The binder covered a largely acidic surface of the CRISPR-associated protein Cas2, formed by two helical stretches and an adjoining loop, with a small nonpolar patch among the charges.

Target sequence: MAILLLTYDLKAPGRNYEPVFDYIKANYTWCKGAESVWLLETTATTTKVRDDVKALVDDNDIVFVVQITRNWASLNYYCGDWLNKPERKW

Starting minibinder, 87 residues: GPEEDAEDRKIIERYRARMTRKVEKVRETGGKSEFYNPDVVEFLVNIFENFIRVRKEKNPDGDPAVTAAAEALAAEMEAELAALRAQ

A model of the two together, with the target as the first chain:
């Protein structure tokens, strides 16, 4: 298992991007700690996640996915506690 | 339960709308766009089919009409993908 950070910039204010939220919630152990930023606990690759999100967005939207390391720090980030839970398997 | 079923009905309709939009864009661009091509449509089909699997696992006593509606949409999506690839 790894922890992936997914972030996006969804440029079309009239469009329904809830399928991105639906996808994440259905497929991953997740934490959403900031606007447009998700942490995912998964065996999926960064490429797999990017390709799936690509299917759910449009050609002006920005999607970035990166595997994080245990060398993280945060301020006022909900998901810090989530990362520290013993059930995280990374 | 009834709340999960109501949410799943909304999710089904959101996927229907996204599929309609992706197919329209594929046809408009001739399938040559990095964002609007049959392979991207297939990702969307696979995502929705996985939603059905997860619903069956997490809500096994859920309203079978909702599951049937989801399966009907998946069949429509597969047919549309096949049509796009035949072009």
């Amino acid at each position: 298992m790894a922890i992936l950070l997914l972030t996006y910039d969804l440029k079309a204010p009239g469009r329904n991007y809830e399928p991105v939220f639906d996808y994440i919630k259905a497929n991953y152990t997740w934490c959403k700690g900031a606007e447009s930023v998700w942490l995912l606990e998964t065996t999926a690759t960064t490429t797999k996640v990017r390709d799936d999100v690509k299917a759910l967005v449009d050609d002006n939207d920005i999607v970035f996915v990166v595997q994080i390391t245990r060398n993280w720090a945060s301020l006022n980030y909900y998901c810090g506690d989530w990362l520290n839970k013993p059930e995280r398997k990374w | 339960g009834p709340e999960e079923d109501a949410e799943d009905r909304k999710i089904i309709e959101r996927y229907r709308a996204r599929m309609t939009r992706k197919v329209e864009k594929v046809r408009e661009t001739g399938g040559k766009s990095e964002f609007y091509n049959p392979d991207v449509v297939e990702f969307l089909v696979n995502i929705f089919e996985n939603f059905i699997r997860v619903r069956k696992e997490k809500n096994p006593d859920g309203d079978p009409a909702v599951t049937a509606a989801a399966e009907a949409l998946a069949a429509e999506m597969e047919a549309e993908l096949a049509a796009l690839r035949a072009q």

The binder's first helix ran past target E18, P19 and D22 toward D58. Its following loop met target K54, D58 and D59, and its second helix lay against target Y23, N27 and the stretch from D51 to L56. All structures and binding changes here were computed, not measured in the lab. Each round started from the best design so far, and replacements were carried forward only when the prediction improved.

Round 1 tried L44F, which was predicted to be detrimental to binding. Binder L44, in the second helix, had only grazed target A55 and L56. With phenylalanine there, the binder could not be placed reliably on the target, so the light contact may not have meant there was room for a ring.

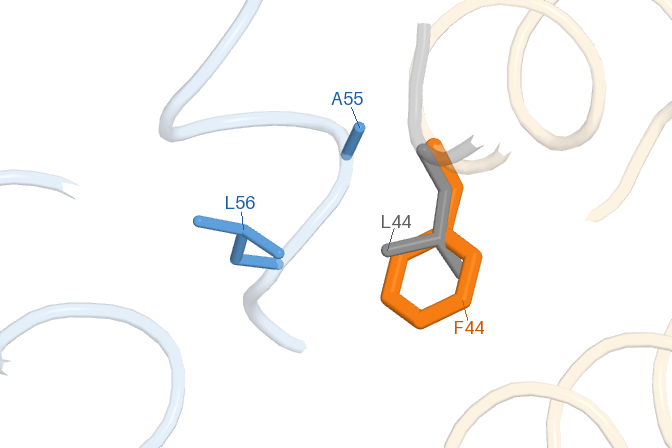
L44F beside target A55 and L56, with the old side chain in gray, the new one in orange and the target's residues in blue. Only one of the repeated predictions is pictured each time, with dashes for its possible hydrogen bonds; the text follows the consensus of the predictions, so the two can differ.

In round 2, the V40K variant's computed affinity declined relative to the starting design. Binder V40, also in the second helix, had rested against target K54 and A55, and the variant had no dependable binding geometry. A long, positive side chain was plausibly a poor neighbor for the target's own lysine.

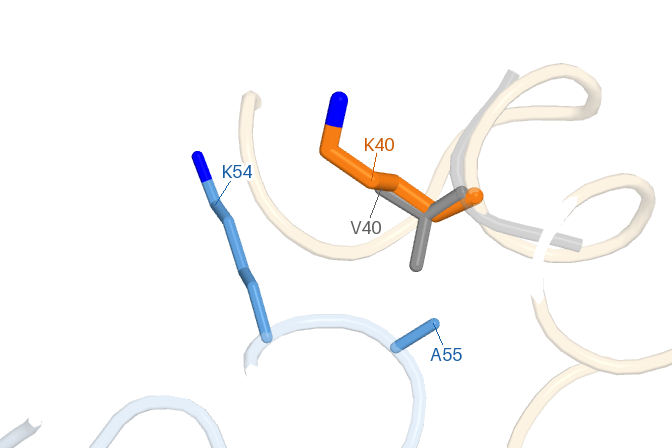
V40K with target K54 and A55.

The F43T variant of round 3 was predicted to show much stronger binding than the starting design. On the second helix, binder F43 had leaned on target D51, whereas threonine sat against target A55. An aromatic ring is an awkward partner for a carboxylate, and the compact threonine probably fitted better beside alanine's methyl group. This variant became the best design so far.

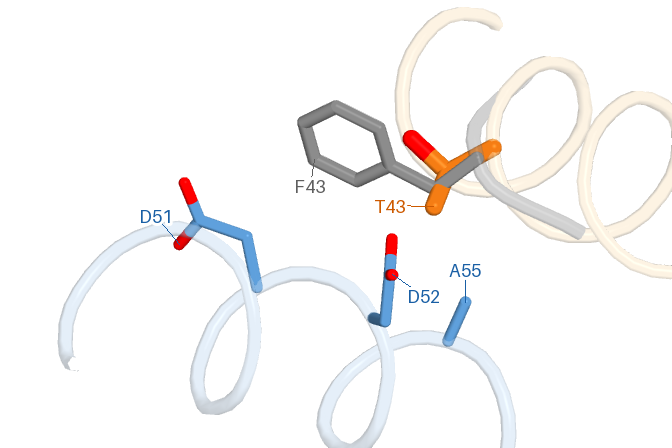
F43T with target D51, D52 and A55.

With R14F in round 4, the binder was expected to bind less tightly. Binder R14, in the first helix, had lain against target E18 and formed a salt bridge with D22. Phenylalanine touched target P19 and L56 instead, while binder E7 and R18 came near like charges on the target. The new nonpolar contacts apparently did not repay the poorer charge pairing.

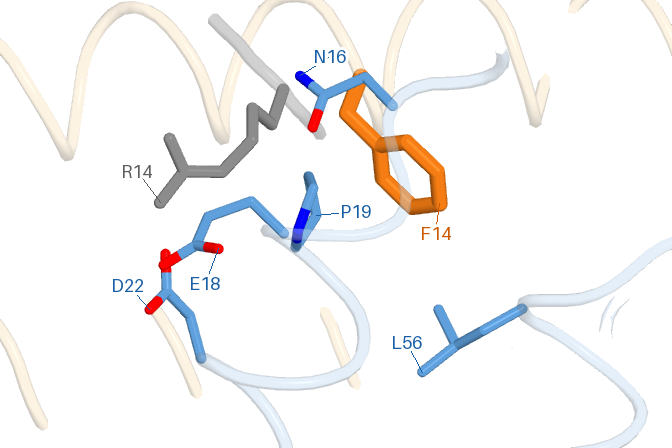
R14F with target E18, P19, D22 and L56.

Edited by E13Q+R18H in round 5, the binder was predicted to bind about as strongly as before. Neither residue at binder position 13 made steady contact with the target. Further along the first helix, H18 gave up arginine's salt bridge to target D58, but stayed against L56 and hydrogen-bonded to the backbone of A55 and L56. Binder Y36 gained a hydrogen bond to target D58, perhaps compensating. Neither replacement was kept.

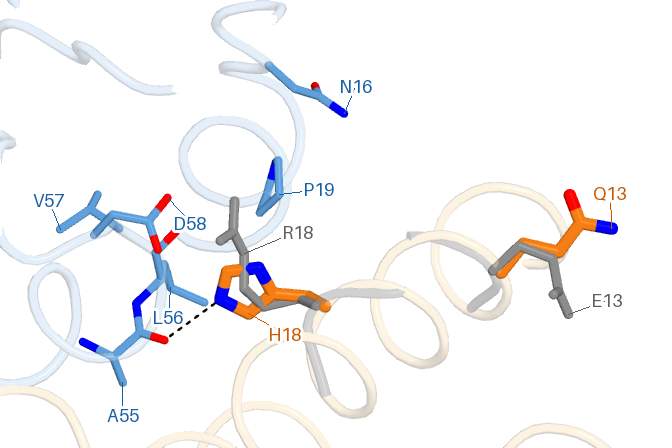
E13Q+R18H with target A55, L56 and D58.

Round 6 combined F35R+L44F, which was modelled as highly detrimental to binding. Binder F35, in the loop, had contacted target K54 and D59, and no trustworthy complex emerged for the variant. Arginine may have been repelled by that lysine, but L44F had already hurt alone, so the effect of F35R could not be separated.

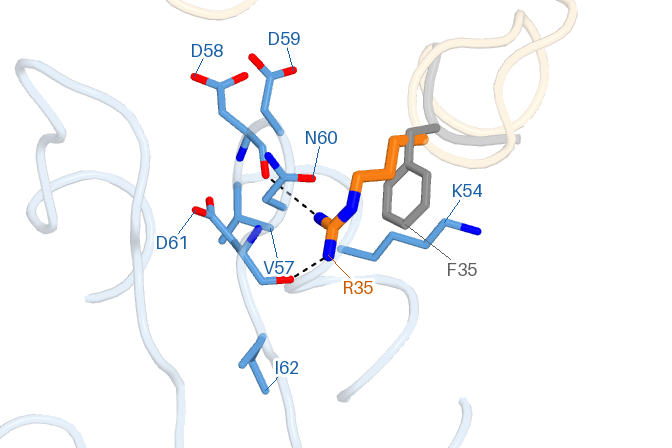
F35R with target K54, D58 and D59.

In round 7, the I11L+Y15N+E34W variant's affinity fell in silico relative to the best design so far. In the first helix, binder L11 still touched target D22, but N15 lost tyrosine's faint contact with target Y23 and L56. In the loop, W34 kept a backbone hydrogen bond to target K54 while trading a salt bridge for packing. The bridge from binder R18 to target D58 also disappeared. Any of these losses could have contributed.

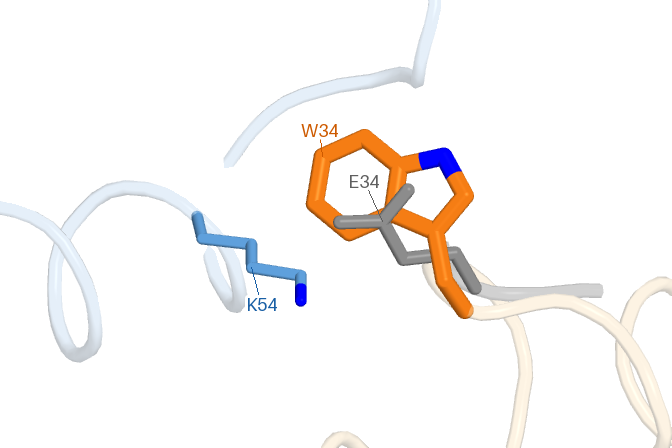
E34W with target K54.

The Y15R variant of round 8 was predicted to show much weaker binding than the best design so far. Binder Y15 had only brushed target Y23 and L56, while arginine lay against target P19 and hydrogen-bonded to its backbone. Those added contacts did not explain the decline, though placing a charge beside the nonpolar patch may have been costly.

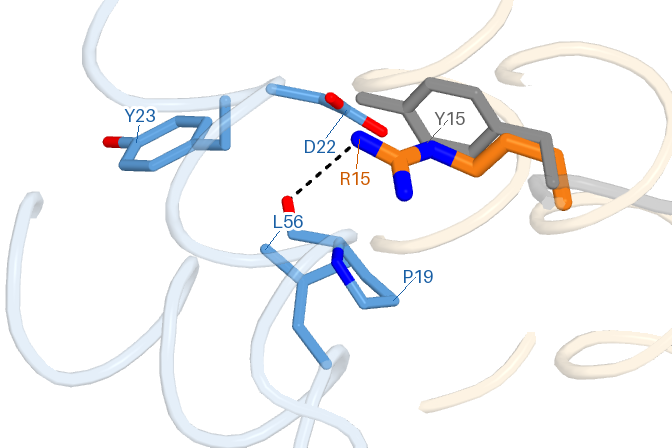
Y15R with target P19, Y23 and L56.

With I11F+E34N+L44K in round 9, the binder was expected to bind far less tightly. Its position on the target became uncertain, leaving only the old contacts as a guide. The replacements added bulk beside target D22, removed the charge that had paired with target K54, and put a lysine near the target's nonpolar A55 and L56. No single one could be blamed.

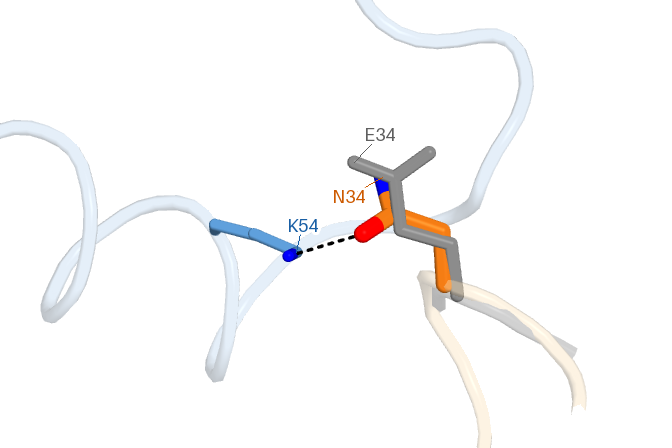
E34N with target K54.

Given Y36R+I47D in round 10, the binder was predicted to hold the target much less strongly. Binder Y36, in the loop, had rested on target D59 and hydrogen-bonded to its backbone, while I47, in the second helix, had covered target Y23, D52 and L56. The variant could not be positioned with confidence. Aspartate would bring a negative charge close to target D52, a likely penalty, although losing the tyrosine may also have mattered.

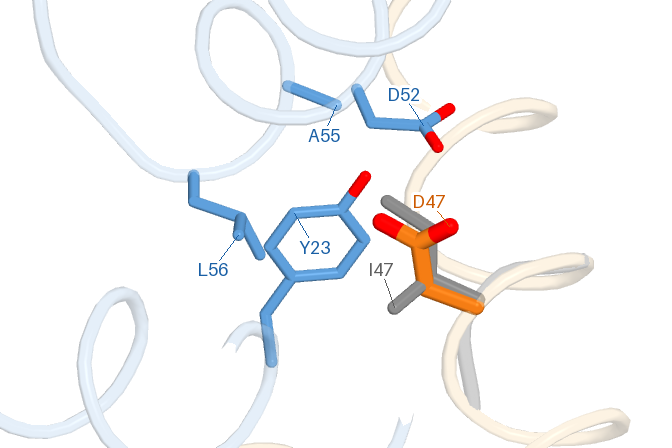
I47D, laid onto the earlier design's pose, with target Y23, D52 and L56.

Round 11 tried R21M+K22L+I47F, which was computed to be very detrimental to binding. In the first helix, binder R21 had formed a salt bridge with target D58, and K22 had touched target A55 and hydrogen-bonded to the backbone of V57. Methionine and leucine side chains could not supply those polar bonds, and phenylalanine may have crowded the site of binder I47. No reliable complex was available to distinguish these explanations.

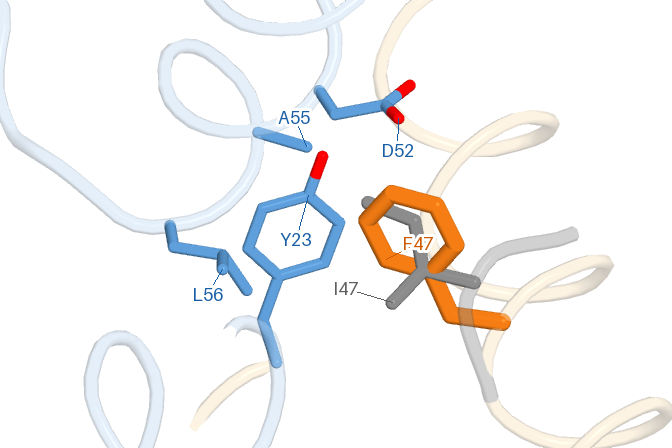
I47F with target Y23, D52 and L56.

In round 12, the F35L+E78R variant's computed affinity improved over the best design so far. Binder L35 stayed against target K54 and contacted D58 in place of D59. Neighboring Y36 gained a hydrogen bond to target D58, while binder E34 lost its backbone hydrogen bond to target K54. Binder position 78, in the third helix, had no steady target contact before or after. A better-seated loop was thus the likelier cause, though neither replacement was tested alone. Both were carried forward.

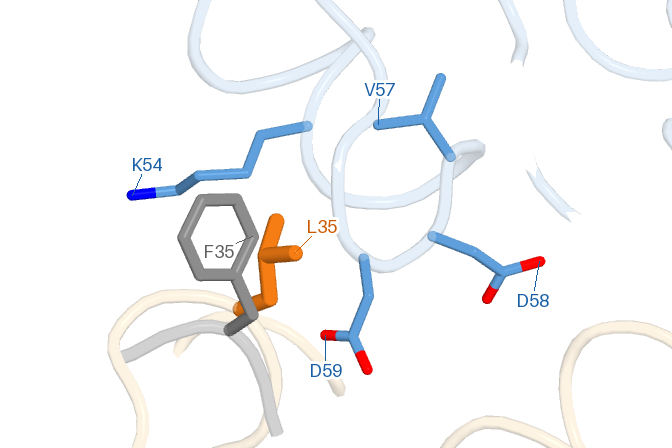
F35L with target K54, D58 and D59.

The I11Y+R18H variant of round 13 was expected to show much weaker binding than the best design so far. Binder Y11 still met target D22. H18 remained against target L56, but lacked arginine's hydrogen bond to that residue's backbone and its salt bridge to D58. Since R18H had been tolerated in round 5, the bulky tyrosine was a reasonable suspect, although the surrounding design had also changed.

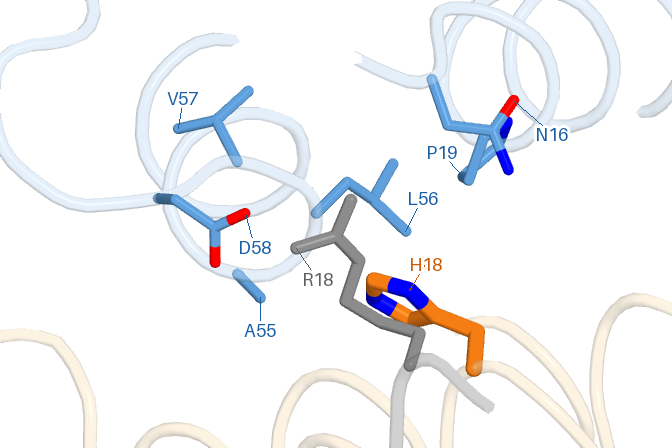
R18H with target P19, L56 and D58.

With R18V+M19F+V45I in round 14, the binder was expected to bind more tightly. Binder V18 gave up arginine's contacts with target L56 and D58 and settled against P19, whose nonpolar ring suits valine. Binder R14 also gained a salt bridge with target E18. Binder positions 19 and 45, in the first and second helices, made no steady target contact, but might have adjusted the binder's own packing. The gain belonged to the trio, and all three were kept.

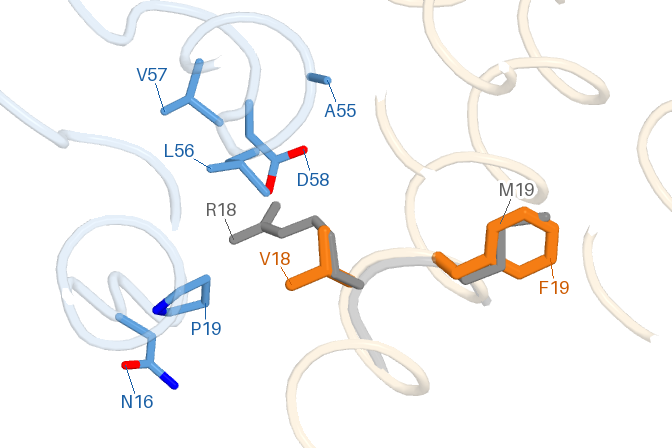
R18V+M19F with target P19, L56 and D58.

Edited by Y15M in round 15, the binder was predicted to bind about as strongly as before. Binder Y15 had skimmed target Y23 and L56, and methionine skimmed only L56, while binder L44 came to rest on target A55. A sizable, uncharged side chain seemed sufficient here, even without a ring. Tyrosine stayed.

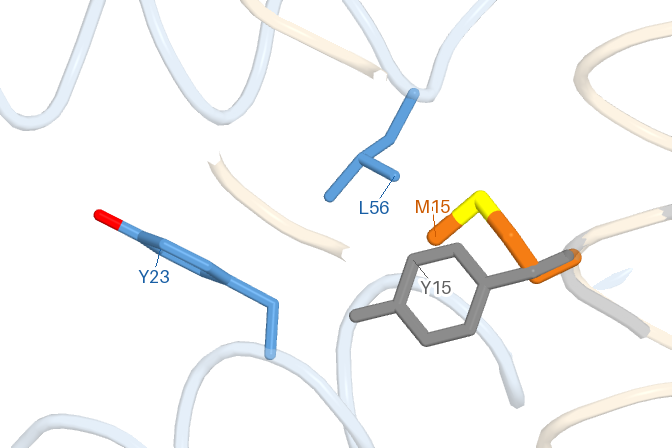
Y15M with target Y23 and L56.

Round 16 paired I47R+N50T, which was predicted to be strongly detrimental to binding. Binder I47 had nestled against target Y23 and D52, and N50, a helical turn away, had hydrogen-bonded to target N27. The variant found no convincing placement. Arginine may have spoiled the compact packing, and threonine may have been too short to keep the hydrogen bond.

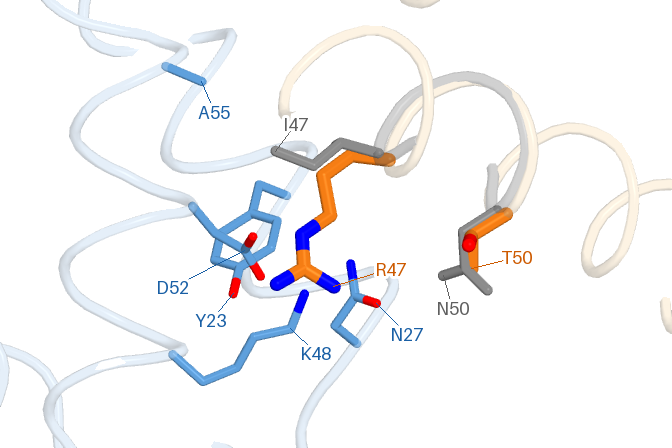
I47R+N50T, laid onto the earlier design's pose, with target Y23, N27 and D52.

In round 17, the L44V variant's affinity in silico was on par with the best design so far. Binder L44 had lightly touched target A55 and L56, whereas valine packed against A55, and binder V18 gained contact with target L56. The position appeared to accept a smaller aliphatic residue more readily than a ring. Leucine was retained.

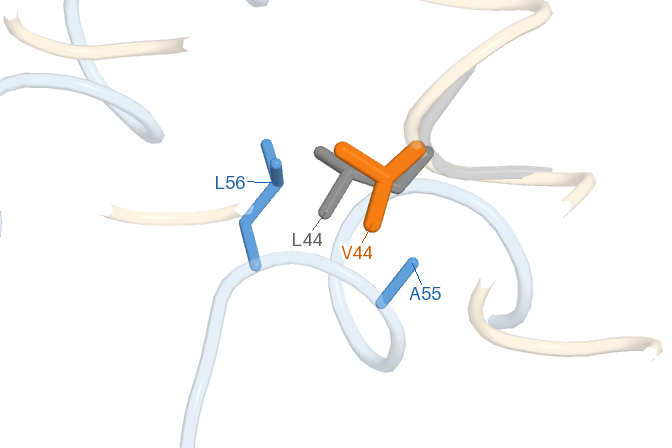
L44V with target A55 and L56.

The I11H+Y15M+K25N variant of round 18 was predicted to show weaker binding than the best design so far. Binder H11 kept contact with target D22, and M15 lay against target L56. Binder K25, in the first helix, had formed a salt bridge with target D59, whereas asparagine scarcely reached D58. Binder R14 also lost its bridge to target E18, and K22 its hydrogen bond to the backbone of target K54. Because Y15M alone had been neutral, the other replacements were the likelier causes.

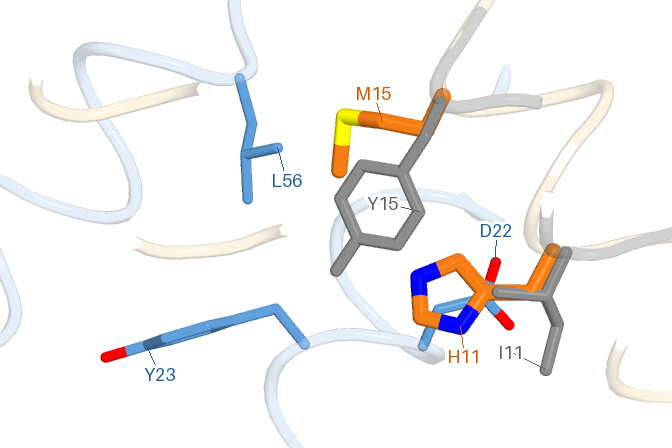
I11H+Y15M with target D22, Y23 and L56.

The best design overall came from round 14 and carried R18V+M19F+F35L+F43T+V45I+E78R. It had a confidently modelled interface and ranked far above the start in predicted binding.

Final sequence: GPEEDAEDRKIIERYRAVFTRKVEKVRETGGKSELYNPDVVETLINIFENFIRVRKEKNPDGDPAVTAAAEALAAEMRAELAALRAQ

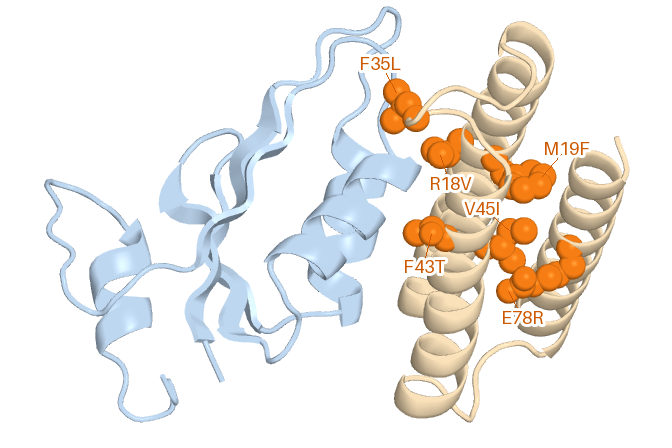
The whole final complex, with the target in pale blue, the binder in pale orange and the side chains that differ from the start as orange spheres.

Against this target, the predictions favored compact side chains over the nonpolar patch. Binder V40 and T43 sat on target A55, I47 on target Y23 and D52, and V18 on target P19. Threonine in place of phenylalanine at binder position 43 was the only gain traced to a single replacement. Nearby, binder position 44 accepted leucine or valine, and position 15 tyrosine or methionine.

Around that center, the favored design matched the target's charges: binder R14 with target E18 and D22, binder R21 and K25 with target D58 and D59, and binder E34 with target K54. Binder L35 and Y36 fitted against the target's acidic loop, while binder K22 and N50 supplied hydrogen bonds.

The predictions argued against aromatic rings at binder positions 14, 43 and 44, and against positive charges at 15 and 40. Replacing binder I11 or I47, or removing the charges at 21, 22, 25 or 34, also accompanied poorer predicted binding, though only ever in combination with other replacements.